# Changing a minibinder against a symbiont aminomethyltransferase

The target is aminomethyltransferase from the thioautotrophic gill symbiont of *Bathymodiolus thermophilus*.

Target sequence: MITRTPVLKVSGKDAQSFLQGQLSNEINKIVDGQWQLNAYCQHQGRIIALMWVQKQGDDFYLDFALDLKAVVQNRLKMFALNAAVVFNEVDCQEKVIEEAQVTLATSEKFIPQDLNLDIDEVGVSFTKGCYPGQEVVARVHYLGTPKRRLYQFECDFEVNPLDKLTLEDATKNVGTVLNQVKSRFFAVLKIAEKDNTIFINNQPVKLLELANFPS

Starting minibinder: MDAVDQLIEEMKDAADTKEEIIQFLDDFKEFIRFNPHKYDKEEVERLLEFMEDPAKKFGLEDQLEEAKELIKQ

This is the structural model for those sequences.
Amino acid sequence: MITRTPVLKVSGKDAQSFLQGQLSNEINKIVDGQWQLNAYCQHQGRIIALMWVQKQGDDFYLDFALDLKAVVQNRLKMFALNAAVVFNEVDCQEKVIEEAQVTLATSEKFIPQDLNLDIDEVGVSFTKGCYPGQEVVARVHYLGTPKRRLYQFECDFEVNPLDKLTLEDATKNVGTVLNQVKSRFFAVLKIAEKDNTIFINNQPVKLLELANFPS
Amino acid sequence: MDAVDQLIEEMKDAADTKEEIIQFLDDFKEFIRFNPHKYDKEEVERLLEFMEDPAKKFGLEDQLEEAKELIKQ
Repeated sequence: MITRTPVLKVSGKDAQSFLQGQLSNEINKIVDGQWQLNAYCQHQGRIIALMWVQKQGDDFYLDFALDLKAVVQNRLKMFALNAAVVFNEVDCQEKVIEEAQVTLATSEKFIPQDLNLDIDEVGVSFTKGCYPGQEVVARVHYLGTPKRRLYQFECDFEVNPLDKLTLEDATKNVGTVLNQVKSRFFAVLKIAEKDNTIFINNQPVKLLELANFPS
Repeated sequence: MDAVDQLIEEMKDAADTKEEIIQFLDDFKEFIRFNPHKYDKEEVERLLEFMEDPAKKFGLEDQLEEAKELIKQ
């Protein structure tokens, strides 16, 4: 069971409409008390933070990587300058990442489709109004085909964010590591290469399956 | 304390590196560029006035001037 540990509280008269205009999923349809996956993107469609959002009454709680707290909070506050929104830090001194996650090291490196957020609209709504970067996300969805996806891998050695995945001869980059959890790691891989043997630092790694996001 | 004053106070505690100042100026330009008429011009000008000393310290005067030009439109 993955325990959500929010780092930021968003409240005020305009909290829901503000978040609806900033995040990738349908905030207006969050079931009270449940967590909804969202991407917080910049205008070019790259993910600043991958976050879980919970509504409690009129208040919203954001769970994302702790090392992104200052970046995300400062940007949200700037975009809320003329909105009736209040931000409060939730005291979180220690936070363990137990799933696929974007951190400061990997911020702005991927689009929502790279992280499978479009699959079953788990993290992106294609029927909502505007949010930063939506043009890029929509173009890939309606006019293109994703070329890269997030996969789960197994290995018995340490890998680091942004490490390169390669083929046997190590001559080209076919993917990029997102994060590691114990003996598993998550990486964005070119779909065309999923049936090939994949390496990191000339050591083979075992591809398990397409990554998913348990609620 | 209004929202601009809060942001300025938080930046005094967090804006100690060149990278942080670049991030702020990039975020500011994106906010202004994509949210026309959704800000009080005098309030956002106060943010840029606060940024004058940090920008000079790290040699980012051109980036600051770019941000100032966006709010003149």

Nothing here is measured: every structure and every effect on binding is a computer prediction.

## F28I/Y39T

Is F28I/Y39T neutral for binding, with the starting design as the baseline? No, it's predicted to be highly detrimental. The binder's F28, in helix 2, rests against target M78, while its loop residue Y39 only grazes target N82. With both replaced, the binder cannot be placed reliably, and neither change can be blamed alone.

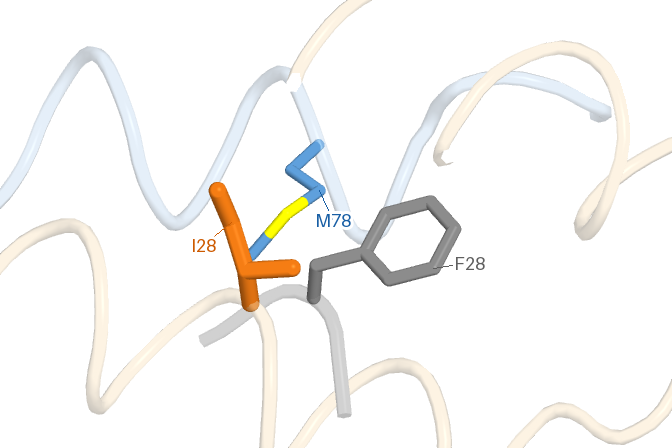
F28I beside target M78, with the old side chain in gray, the new one in orange and the target in blue. These views use one predicted model apiece and draw its polar contacts as dashes; the text goes by what most predictions agree on, which may be fewer bonds.

## F28W/K38L

Is F28W/K38L likely to make the binder stickier? No, it's predicted to be far less sticky, with no dependable binding arrangement. Tryptophan may be too bulky beside target M78. The binder's loop residue K38 hydrogen-bonds to target N82 through its backbone, which leucine could also do, but its replacement may still contribute.

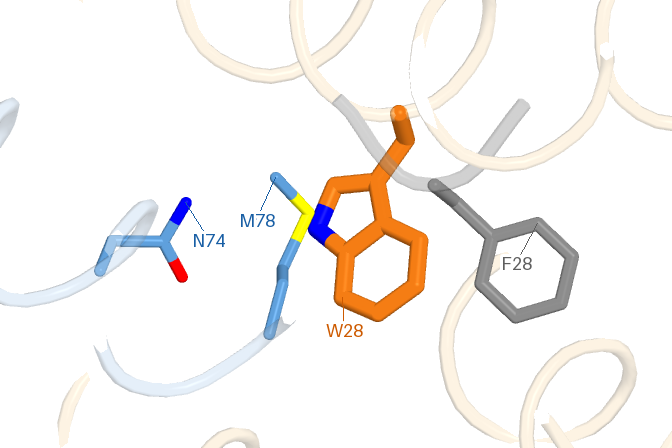
F28W with target N74 and M78.

## Y39F

If the baseline acquires Y39F, which way would binding move? Probably nowhere; the prediction stays about flat. Either ring only brushes target N82, so the tyrosine hydroxyl appears to matter little. The change is not kept.

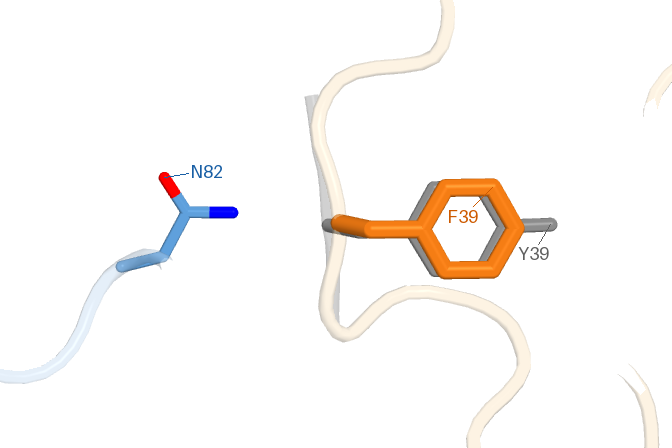
Y39F with target N82.

## F28L

Is F28L neutral as far as binding goes? No, it's predicted to be beneficial. Leucine sits against target M78 just as phenylalanine does. The contacts alone don't explain the gain, but a smaller, more flexible hydrophobic side chain may fit the methionine more comfortably. F28L joins the baseline.

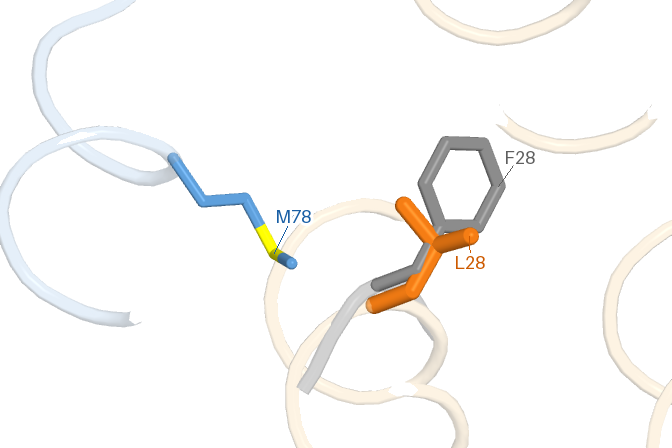
F28L with target M78.

## D40N/L47E

Should D40N/L47E make the binder stickier? No, much less sticky, according to a prediction that finds no convincing complex. The binder's loop residue D40 has no lasting target contact, and its L47, in helix 3, skims target L81. Glutamate could be costly in those nonpolar surroundings, though this variant cannot separate its effect from that of D40N.

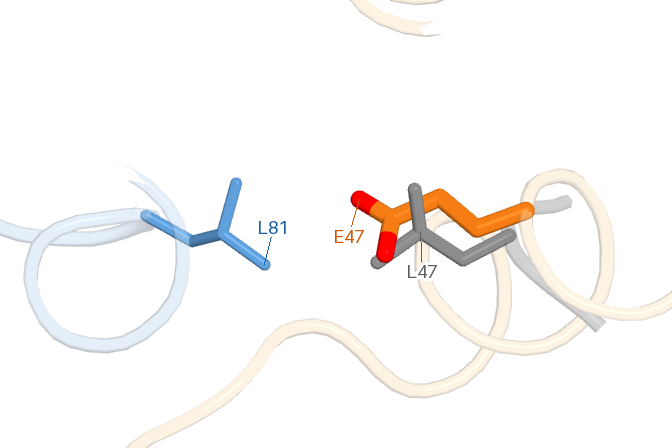
L47E near target L81, with the variant overlaid on the earlier design's pose.

## D27S

Suppose the baseline takes on D27S: where does binding go? Sharply downward, the model predicts. The binder's D27, in helix 2, lies against target R75 and M78 and forms a salt bridge with the arginine. Serine still touches both and hydrogen-bonds to R75, which suggests that a neutral hydrogen bond cannot replace the charge pairing here.

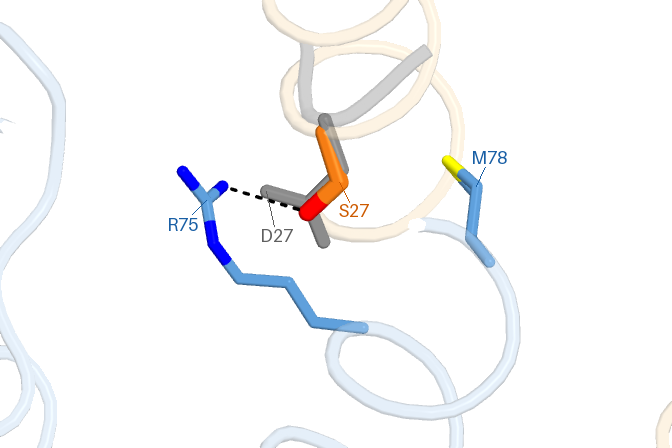
D27S with target R75 and M78.

## Q23L/F31K

Is Q23L/F31K a neutral pair of changes? No, it's computed to be very harmful, leaving the binder's placement uncertain. In helix 2, the binder's Q23 hardly reaches target V71 and E108, whereas its F31 nestles against target M78, F79 and L81. Putting a charge into that hydrophobic patch is the likelier culprit, though the pair doesn't prove it.

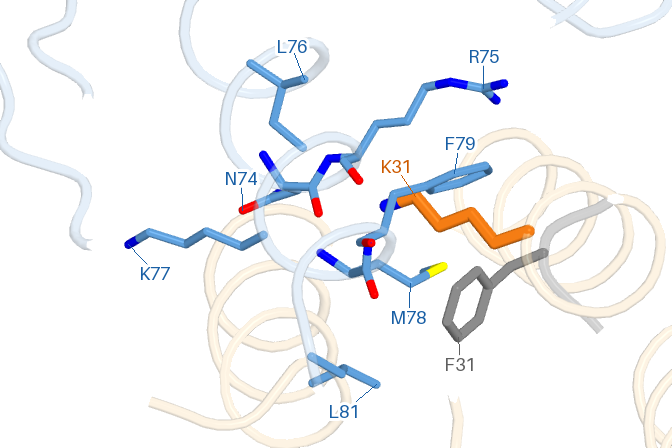
F31K overlaid on the earlier design's pose, among target residues including M78, F79 and L81.

## Q23L/D26N

Is Q23L/D26N likely to make the binder stickier? Yes, it's predicted to be far stickier. The binder's L23 now settles against target V71, a hydrophobic match that glutamine doesn't offer. Position 26, also in helix 2, makes no steady target contact before or after.

Elsewhere, binder L7 gains contact with target K77, and binder F24 with target N74. Binder D27 loses its contact with target M78 and comes near the like-charged target E108. Leucine is the more visible explanation, but neither change is tested alone. Both enter the baseline alongside F28L.

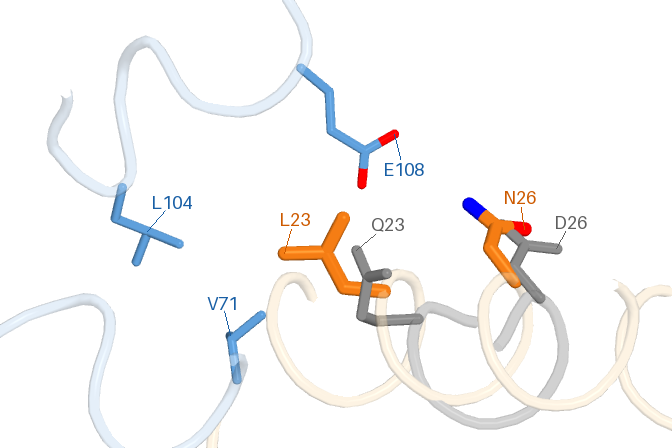
Q23L/D26N with target V71, L104 and E108.

## E30M

If the baseline acquires E30M, which direction does binding take? Steeply downward, in the prediction. The binder's E30, in helix 2, touches target Q42 and H43, hydrogen-bonds to the H43 backbone and forms a salt bridge with target R75. Methionine cannot reproduce those polar interactions, which probably explains why no reliable complex emerges.

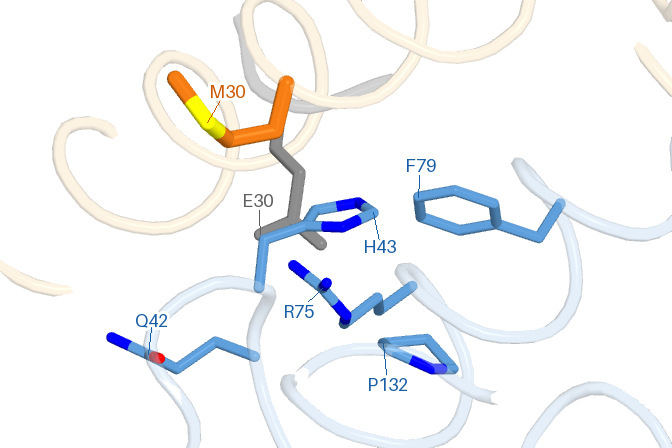
E30M among target residues including Q42, H43 and R75.

## F31E

Is F31E neutral for binding? No, it's predicted to be severely detrimental, and the binder finds no clear seat. A carboxylate replaces the ring that covers target M78, F79 and L81. Together with the earlier lysine variant, this suggests that the patch tolerates neither sign of charge.

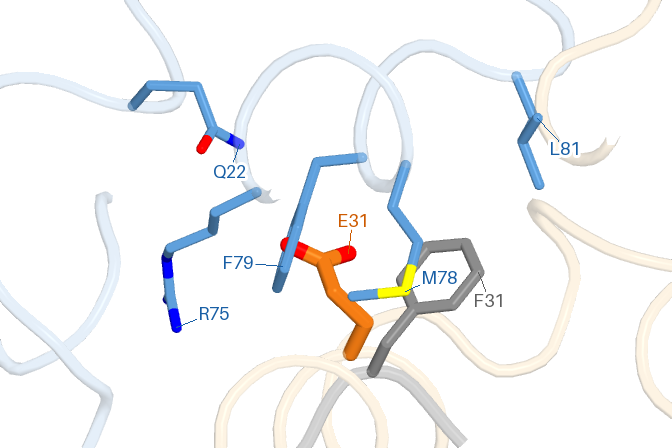
F31E overlaid on the earlier design's pose, with target residues including M78, F79 and L81.

## L28I

Would L28I make the binder stickier? No, it's expected to be less sticky. Both isomers touch target M78, so the contacts don't reveal why. Isoleucine branches closer to the backbone, which may suit this helical position less well than leucine's shape does.

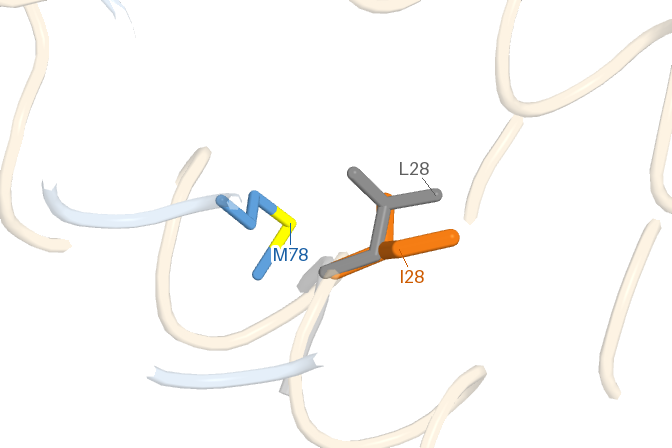
L28I with target M78.

## L47F

Where would binding move with L47F? A long way down, by the prediction. In the current baseline, binder L47 leans on target M78. Phenylalanine keeps that contact, and binder E30 even gains a hydrogen bond to target H43. The contacts don't account for the loss; perhaps the ring crowds the binder's own helices.

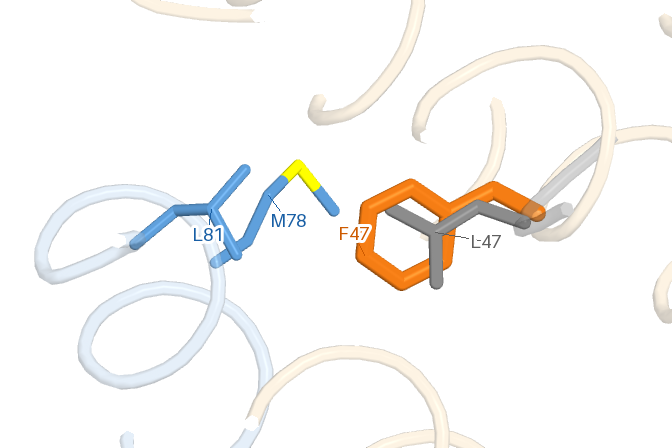
L47F with target M78 and L81.

## L7I

Is L7I a neutral swap? No, it's modelled as detrimental. The binder's L7, in helix 1, meets target N74, K77 and M78, and isoleucine loses N74. Binder V4 also parts from target L81, and binder L47 from target M78, although binder E10 gains a hydrogen bond to target Q73. The altered branching may disturb packing beyond its own site.

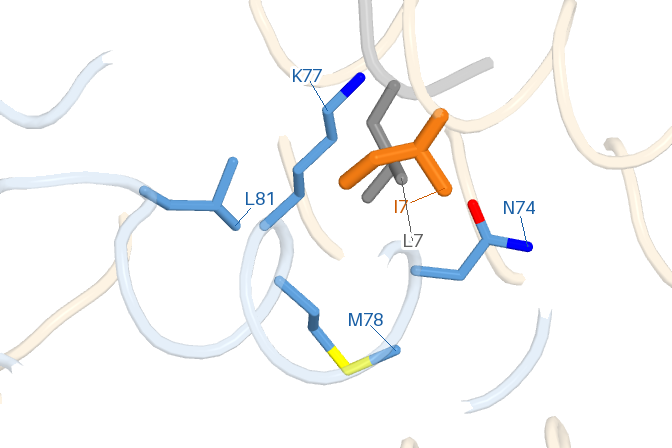
L7I with target N74, K77, M78 and L81.

## L47K

Is L47K likely to improve the binder's grip? No, the predicted grip is far weaker, with no trustworthy placement. Lysine puts a charge where leucine meets target M78. Taken with the glutamate and phenylalanine variants, this points to a need for a moderately sized hydrophobic residue.

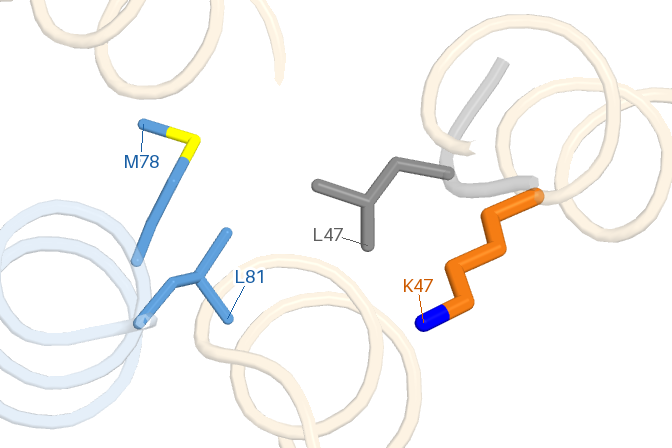
L47K overlaid on the earlier design's pose, with target M78 and L81.

## E10V

If the baseline picks up E10V, which way does binding go? Strongly downward, the model indicates. The binder's E10, in helix 1, forms a salt bridge with target K77; valine touches that lysine but offers no polar partner. Binder D27 regains target M78 and moves clear of target E108, while binder L47 loses M78. A nonpolar, branched residue seems poorly matched to this polar spot.

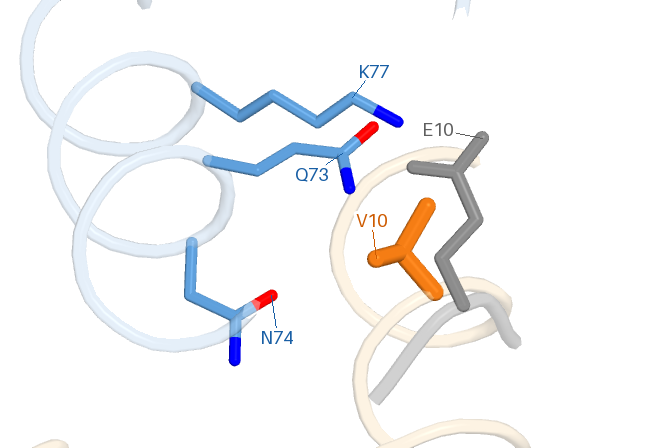
E10V with target Q73, N74 and K77.

## E10S

Is E10S neutral as far as binding goes? No, it's predicted to be beneficial. Serine gives up the salt bridge but stays against target K77 and hydrogen-bonds to both it and target N74. Those bonds apparently compensate, even though binder L47 loses contact with target M78. The comparison with valine suggests that polarity matters more here than charge. E10S is kept.

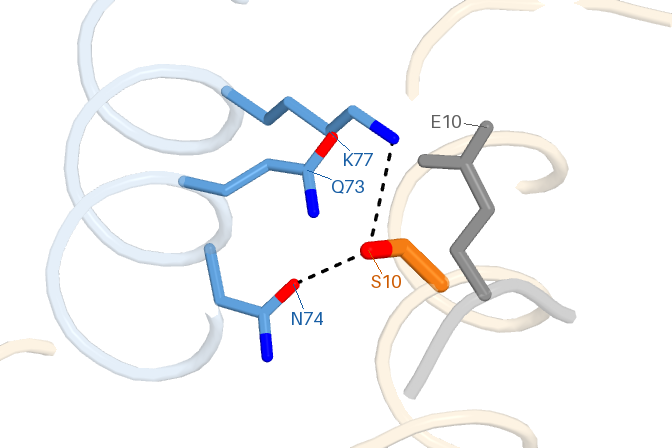
E10S with target Q73, N74 and K77.

## E10S/Q23L/D26N/F28L together

The best design overall carries E10S/Q23L/D26N/F28L. It is predicted to bind far better than the starting design, with a confidently modelled interface.

Final sequence: MDAVDQLIESMKDAADTKEEIILFLNDLKEFIRFNPHKYDKEEVERLLEFMEDPAKKFGLEDQLEEAKELIKQ

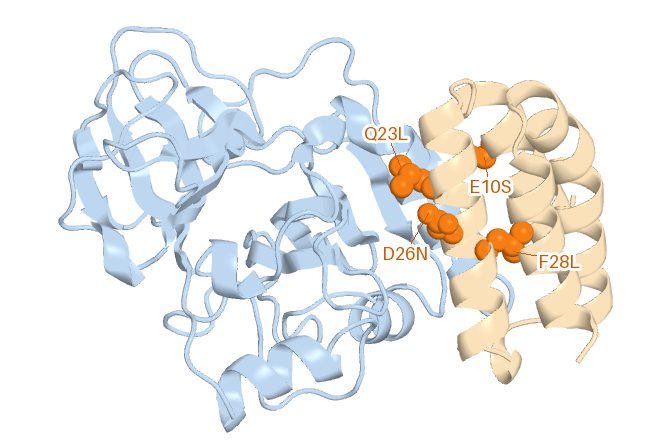
The final complex, with the target in pale blue, the binder in pale orange and the side chains that differ from the start as orange spheres.

## What this target wants from a binder

The predictions favor a well-fitted hydrophobic center around target M78, supplied by binder L7, F24, L28 and F31, with F31 also covering target F79 and L81. Leucine is preferred to isoleucine at binder positions 7 and 28, and to phenylalanine at 28 and 47. Binder L23 extends the nonpolar contact to target V71, though its benefit is seen only together with D26N.

Around that center, they favor specific polar partners: acidic side chains at binder positions 27 and 30 for target R75, with E30 also bonding to the backbone of target H43, and a small hydrogen-bonding serine at position 10 for target N74 and K77.

They argue against charge at binder positions 31 and 47, removing the acid at 27 or 30, and valine at 10. Even where a replacement stays hydrophobic and keeps its target contact, extra bulk or different branching can lower predicted binding.